The target is a SnoaL-like domain-containing protein.

Target sequence: MLTLIDIEHAVRASWAADTCSPDDLARAGWHPDNPAWGHCDVTALVLNDLFGGDLVLGDVHLGGEQHGYHWWNRLPGGVEIDLTYEQFQSGQTVTAARAVRRPPGRPRRRADAYDLLRQRVMAQGTMVGWRTSSFSVPGSSG

Starting minibinder sequence: LSESTKTFIKNQKKVVDLIKRLRKKGKSDEEIREEVLKESKERQEKNNKEYPNDKEEIKETFEDLADILVRKYQ

Co-folded model of the target and the binder:
Amino acid sequence: MLTLIDIEHAVRASWAADTCSPDDLARAGWHPDNPAWGHCDVTALVLNDLFGGDLVLGDVHLGGEQHGYHWWNRLPGGVEIDLTYEQFQSGQTVTAARAVRRPPGRPRRRADAYDLLRQRVMAQGTMVGWRTSSFSVPGSSG
Amino acid sequence: LSESTKTFIKNQKKVVDLIKRLRKKGKSDEEIREEVLKESKERQEKNNKEYPNDKEEIKETFEDLADILVRKYQ
């Protein structure tokens, strides 16, 4: 059985500079002491692949100005999870949260980073002995 | 769209601050986990009402979230 704990561990182990968003790289470099930096969009997409539900989008503010966007997940059953929340620095807030239905197909933005992150996460599942059907059973009635 | 979505990030901060406060007081991981679950109980009840056929999955998700957050904020 694929658990949220297993996926969190795999995702954390998979974050690297080559999957960090270019905008966030320009604001600050990617460093192992904040591995979630620049990864909210691709992480939310991979979690959505695995668990379904909706994406959630919010506006990030610092000092009263909008400084970008934050993505997270609303799982089936309505439970929200933010595996990249740890990336936020002091003084940042998120407002205007709204659910977003995942567009079909590969993402239009950051497709290469998404593919690479997904590939790493799937490789982690194979190494730790996740049941292989966990990733390929979409719409499983729970 | 929902009120729970609009307030999630505020609730996330609240839980993280709770964990940090309890660690400062020297509480054990299990004690902190119990307090996080207590803090999330109203949110769990709201989800149970909206998704009554998913109560066990909702419960397991909140338990996993508590374990994740306690592990993250040492």

All structures and binding outcomes here come from computational prediction rather than measurement.

## Mutant 1: I9→K, F62→W, D64→I

The predicted binding outlook for I9→K, F62→W and D64→I together is strongly negative, so the starting design remains the current lead. In that design, binder I9 on helix 1 rests against target W72 and V94. On helix 3, binder F62 meets target V79, and binder D64 meets target L4 and I5. The mutant cannot be placed reliably, so its contacts are unknown. A charge in a hydrophobic spot or an oversized ring could be responsible, but the three effects cannot be separated.

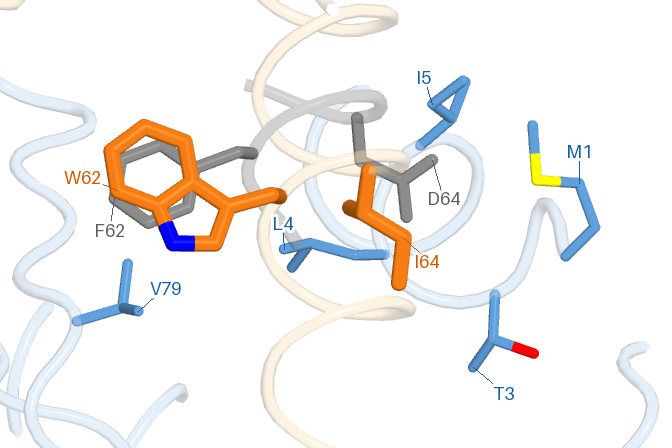
D64→I and F62→W, with old side chains in gray, new ones in orange, and target residues including L4, I5 and V79 in blue. Only one of the repeated predictions is pictured each time, with dashes for its possible hydrogen bonds; a bond that most other predictions lack is treated as absent in the text.

## Mutant 2: D54→E

With D54→E, predicted binding goes down sharply. Binder D54 sits in a loop and only grazes target G77. Glutamate keeps the charge and adds a single methylene, yet no dependable binding arrangement emerges for the mutant. So faint a starting contact does not explain so large a loss.

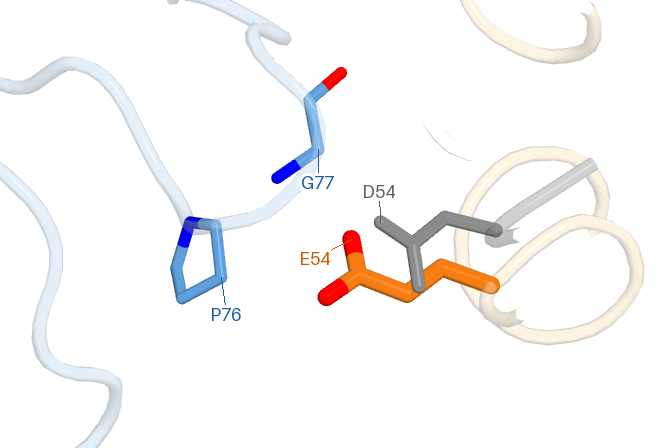
D54→E beside target P76 and G77.

## Mutant 3: F62→Y

In terms of predicted binding, F62→Y is an improvement, and this mutant becomes the current lead. Both rings lie against target V79, so tyrosine preserves the hydrophobic contact on helix 3 while adding a hydroxyl. Elsewhere, binder N47 gains a hydrogen bond to the backbone of target G78. The benefit may therefore be indirect, through how the binder settles against this strand.

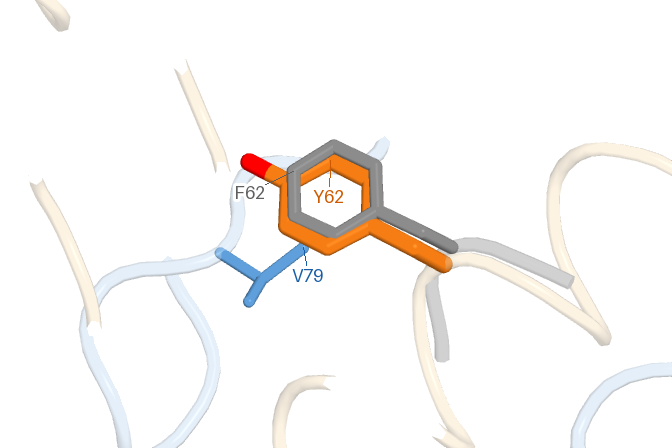
F62→Y beside target V79.

## Mutant 4: E50→K, Y62→L, D67→S

The modelled interface with E50→K, Y62→L and D67→S is much worse than that of the current lead. Binder E50 on helix 2 brushes target R74, whereas lysine, which shares the arginine's charge, finds no lasting partner. Binder L62 still reaches target V79, but the short S67 keeps little of aspartate's contact with target I5. Binder T5 also loses its backbone hydrogen bond to target E80. Charge reversal and thinner packing could both contribute.

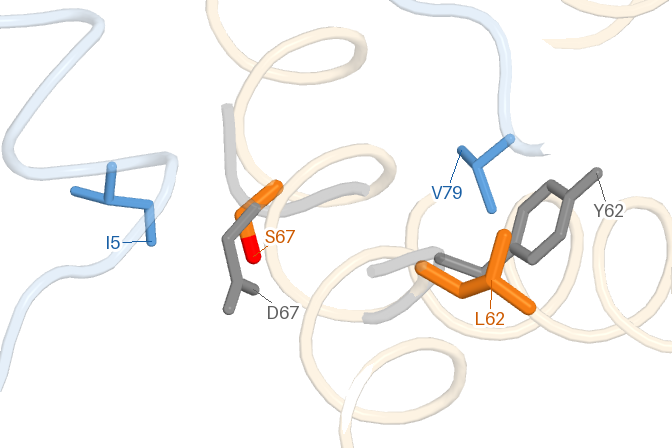
Y62→L and D67→S with target I5 and V79.

## Mutant 5: I9→M

Binding-wise, the I9→M mutant is predicted to be improved, and it takes over as the current lead. Methionine keeps isoleucine's contacts with target W72 and V94 and also reaches target Y85. Its longer, unbranched side chain is flexible, which probably helps it fit between these aromatic rings while keeping the patch hydrophobic.

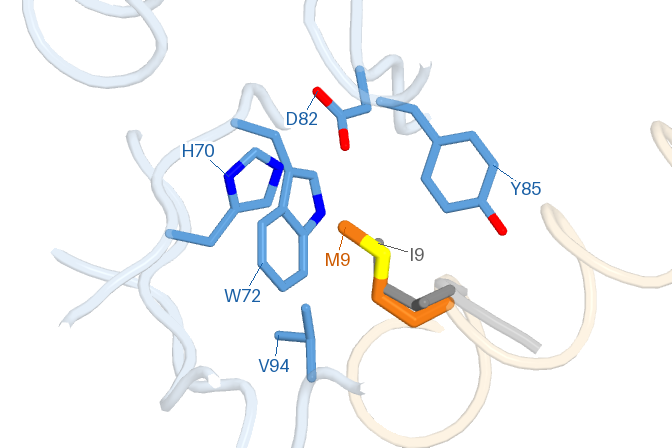
I9→M among target H70, W72, D82, Y85 and V94.

## Mutant 6: N47→L

N47→L makes predicted binding no different, and the current lead keeps its asparagine. From helix 2, binder N47 hydrogen-bonds to the backbone of target G77 and G78. A leucine side chain cannot do that, and instead leans on target G78 and V79. A salt bridge between binder E50 and target R74 also disappears. The added packing may roughly pay for the lost polar contacts.

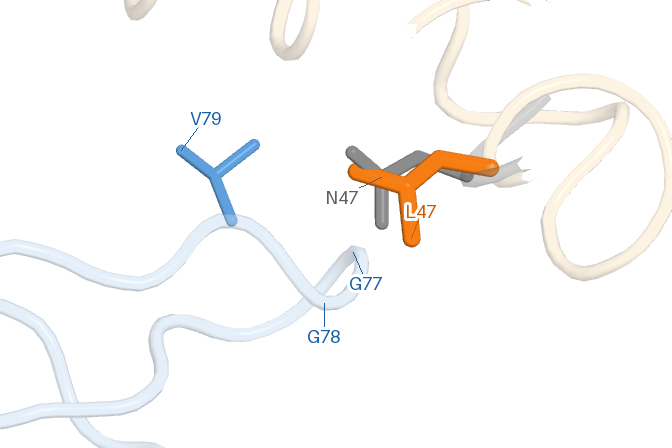
N47→L beside target G77, G78 and V79.

## Mutant 7: S4→Y, M9→F, V16→R

For S4→Y, M9→F and V16→R, all on helix 1, the computed outlook is strongly negative. Binder Y4 lies against target E80, which serine hardly reaches, and binder F9 adds target H70 to methionine's partners. Binder R16, however, gives up valine's contact with target Y85.

The whole binder shifts, losing the backbone hydrogen bond from its T5 to target E80, the salt bridge from its E50 to target R74, and the packing of its K72 against target E8. Bulkier side chains seem to gain local contacts at the expense of overall fit, though no single mutation can be blamed.

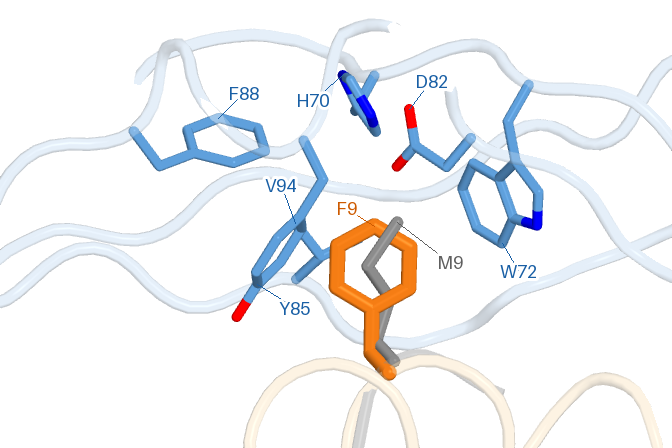
M9→F among target H70, W72, D82, Y85, F88 and V94.

## Mutant 8: V16→A

With V16→A, predicted binding drops steeply. Binder V16 touches the ring of target Y85, and alanine appears too short to do so. The losses spread further: binder E50 loses its salt bridge to target R74, and binder K72 loses both its packing and its salt bridge with target E8. This suggests that one modest hydrophobic contact helps hold the whole binder in position.

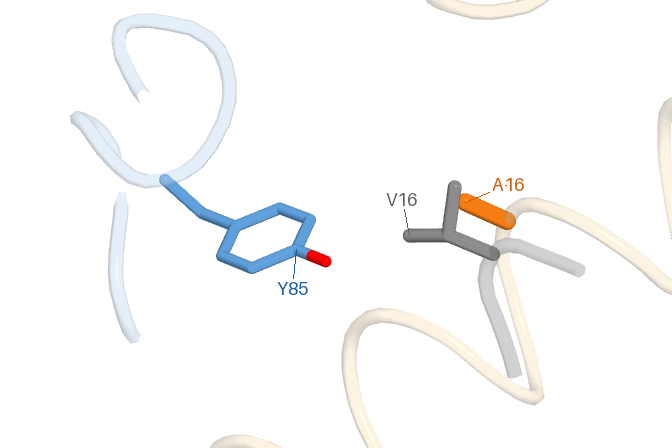
V16→A beside target Y85.

## Mutant 9: S4→L, F8→Y, Y51→Q

Together, S4→L, F8→Y and Y51→Q are a large step backward in predicted binding. In the current lead, binder F8 on helix 1 nestles among target W72, E80, I81 and D82, while binder S4 just skims target E80. Binder loop residue Y51 hydrogen-bonds to target R74 and covers target G77 and G78. The mutant has no trustworthy placement. A hydroxyl crowded into the phenylalanine's site and the loss of the loop's ring are both plausible causes, but neither is tested alone.

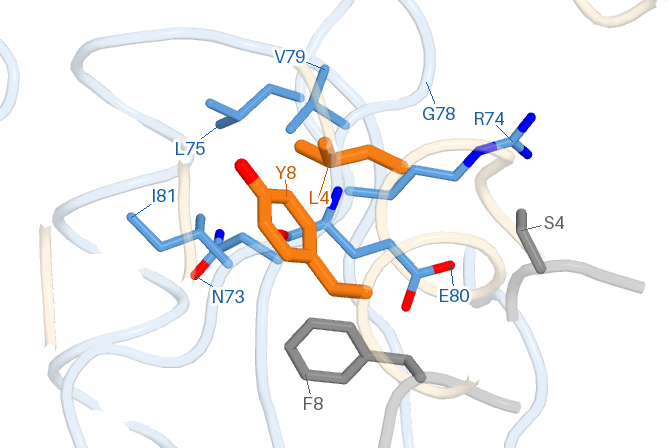
F8→Y and S4→L, laid onto the earlier design's pose, with target residues including R74, V79, E80 and I81.

## Mutant 10: K72→R

The modelled interface with K72→R is about as good as that of the current lead, which stays as it is. At the end of helix 3, binder K72 forms salt bridges with target E8 and E86 and hydrogen-bonds to the backbone of target L83. Arginine keeps only the E8 bridge among these, and rests against target R12, a like charge that is close to either side chain. Binder Y73 picks up a contact with target E86, perhaps evening out the trade.

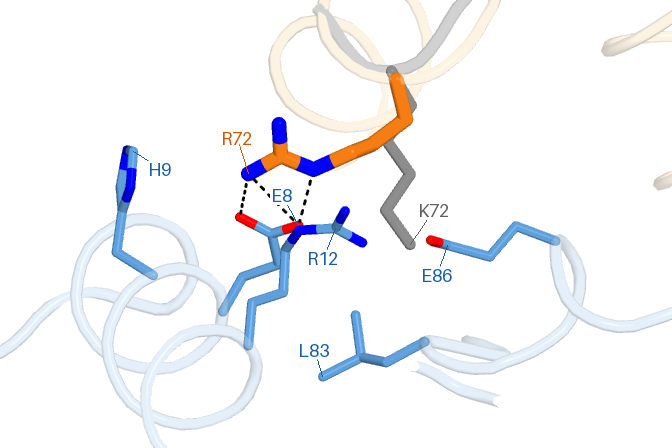
K72→R with target E8, H9, R12, L83 and E86.

## Mutant 11: D54→F

Binding-wise, the D54→F mutant is predicted to be essentially unchanged, and it does not replace the current lead. Where aspartate hardly reaches target G77, phenylalanine lies across target P76 and G77, the kind of proline and glycine surface that suits a flat ring. Meanwhile, binder N47 loses its hydrogen bond to the target G77 backbone, and binder E50 its salt bridge to target R74. Gains and losses appear to cancel.

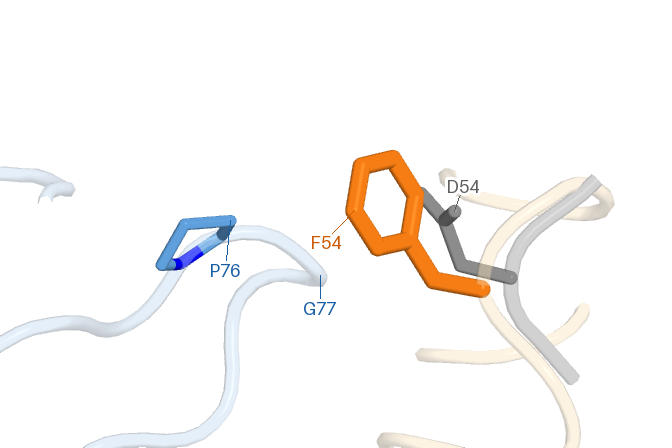
D54→F beside target P76 and G77.

## Mutant 12: N11→H, D54→F, K72→R

Combining N11→H, D54→F and K72→R makes predicted binding stronger, and all three are carried into the current lead. Binder position 11, on helix 1, has no consistent contact with the target before or after. Binder F54 again covers target P76 and G77, while binder R72 pairs with target E8 and lies against target R12.

Elsewhere, binder N47 trades its hydrogen bond to target G77 for contact with target V79, binder Y73 meets target E86, and the bridge from binder E50 to target R74 is lost. Since D54→F and K72→R are each neutral alone, the gain may come from their combination or from an indirect effect of the histidine. The contacts do not settle which.

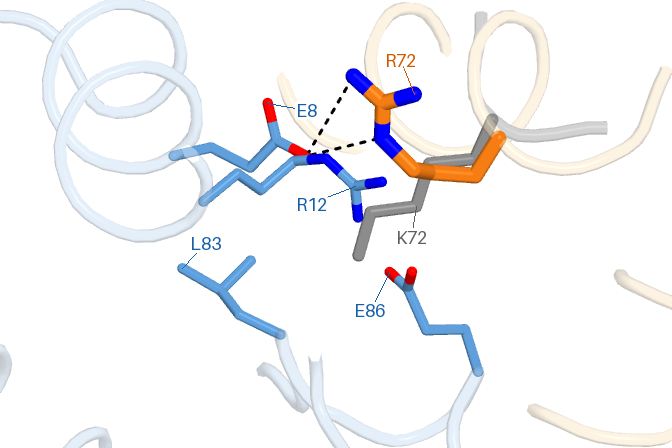
K72→R with target E8, R12, L83 and E86.

## Mutant 13: T61→I

The predicted outlook for T61→I is neutral, so threonine stays. Binder T61 on helix 3 touches target V79, and isoleucine extends that contact to target L75. A hydrophobic, branched side chain suits these neighbours, but the extra reach brings no clear benefit, perhaps because threonine already supplies the packing that matters.

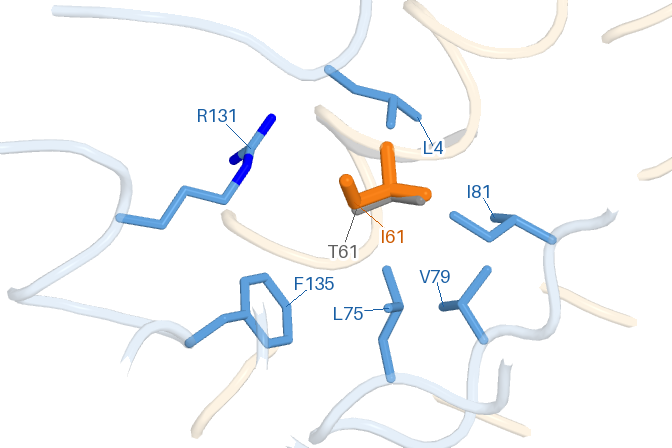
T61→I with target residues including L4, L75, V79 and I81.

## Mutant 14: D64→I

With D64→I alone, predicted binding stays put, as does the current lead. Either side chain lies against target L4 and I5. Isoleucine looks like the better chemical match, but binder L65 and I68 both lose contact with target L4, so packing may simply be redistributed. This hints that D64→I is not the main problem in mutant 1, although the surrounding sequence differs.

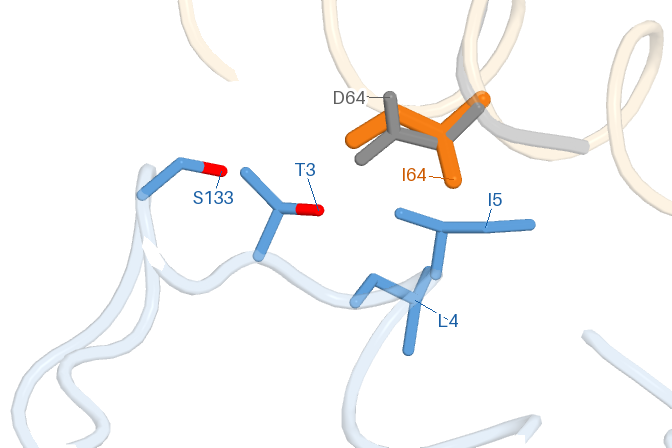
D64→I with target T3, L4, I5 and S133.

## Mutant 15: Y62→L

In terms of predicted binding, Y62→L is a step backward from the current lead. Leucine still touches target V79, but binder N47 loses that same partner and binder L65 loses target L4. A new salt bridge from binder R43 to target E80 and a contact from binder Y73 to target Y85 do not make up the difference. The larger tyrosine probably supports neighbouring side chains in a way leucine cannot.

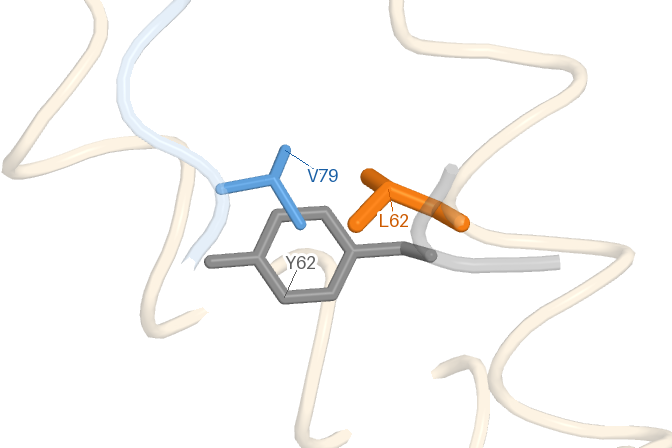
Y62→L beside target V79.

## Mutant 16: Q12→E, D64→E, R72→K

The modelled interface with Q12→E, D64→E and R72→K is far worse than that of the current lead. Each swap looks mild, yet the binder docks differently. Binder Q12 on helix 1 sits against target Y85, whereas E12 lands on target T3, L4 and I5 and hydrogen-bonds to the backbone of the last two. Binder E64 and K72 are left without stable partners. The added charge at position 12 is a reasonable suspect, but this mutant does not isolate it.

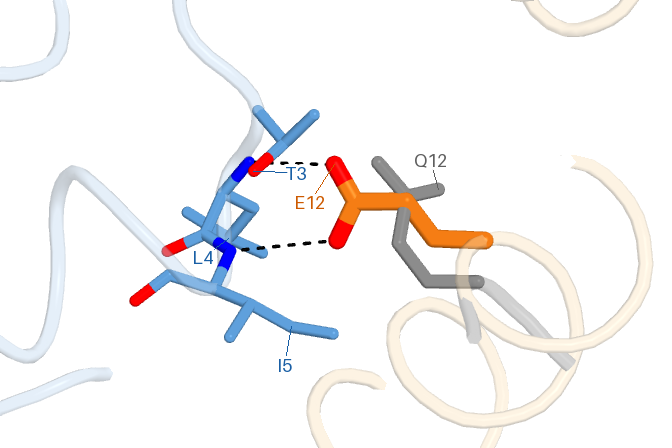
Q12→E with target T3, L4 and I5, the old binder laid onto the new pose.

## Mutant 17: T5→R

T5→R makes no real difference to predicted binding and is not kept. Binder T5 on helix 1 hydrogen-bonds to target E80 and touches target A97, while arginine makes no sustained contact. Binder R43 gains a salt bridge to target E80, which may compensate by giving that carboxylate another partner.

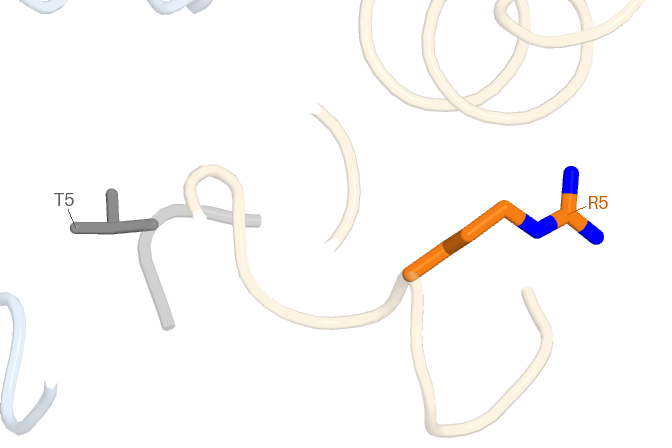
T5→R, the old binder laid onto the new pose, with no target residue near enough to be drawn.

## Mutant 18: N47→L

On the current lead, the computed outlook for N47→L is again neutral, and asparagine stays. Binder N47 now hydrogen-bonds to the backbone of target G78 and touches target V79, and leucine packs against both. Binder M9 loses its contact with target D82. As in mutant 6, hydrogen bonding and hydrophobic packing seem roughly interchangeable here.

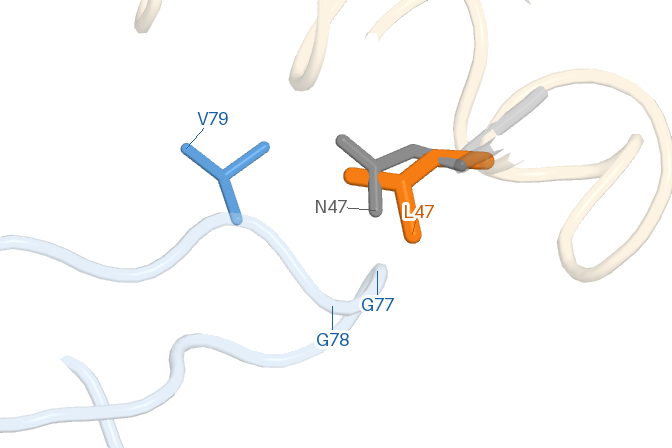
N47→L with target G77, G78 and V79.

## The final design and what the target wants

The best design overall is mutant 12, which carries I9→M, N11→H, D54→F, F62→Y and K72→R. It is predicted to bind far better than the starting design, and its interface is modelled with confidence.

Final sequence: LSESTKTFMKHQKKVVDLIKRLRKKGKSDEEIREEVLKESKERQEKNNKEYPNFKEEIKETYEDLADILVRRYQ

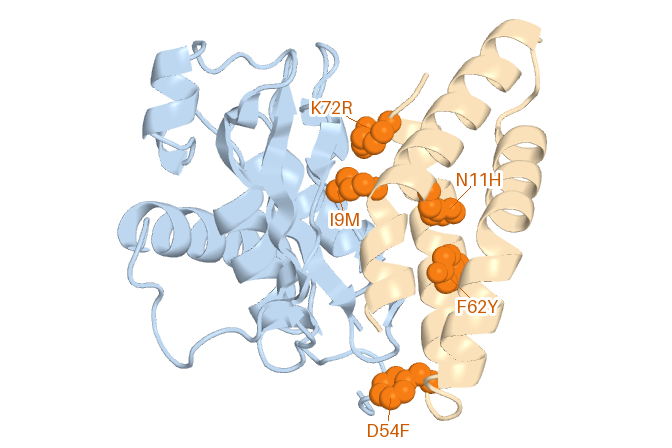
The whole final complex, with the target in pale blue, the binder in pale orange, and side chains that differ from the start as orange spheres.

The predictions favor a largely hydrophobic face on binder helix 1, set against target W72, Y85 and V94. Binder F8 and Q12 belong to this face, though neither is varied alone. The clearest preferences are flexible methionine over isoleucine at position 9, and valine over alanine at position 16.

Along target P76 to V79, the predictions favor tyrosine at binder position 62 over phenylalanine or leucine, with binder Y51, F54 and I58 covering the adjoining loop. Binder positions 47 and 61 accept either the polar or the hydrophobic side chains tried. Further along helix 3, binder D64, L65 and I68 cover the patch around target L4 and I5, and positively charged R71 and R72 pair with target E8. Binder H11, F54 and R72 are favored as a set, with no gain shown for any one alone.

The predictions argue against shrinking binder V16, replacing Y62 with leucine, or putting glutamate at position 54. New charges at binder positions 9, 12 and 16 also deserve caution, although each appears only alongside other mutations. Extra hydrophobic contact often leaves predicted binding unchanged, so the side chains to favor are those that fit their own site while leaving the rest of the binder well seated.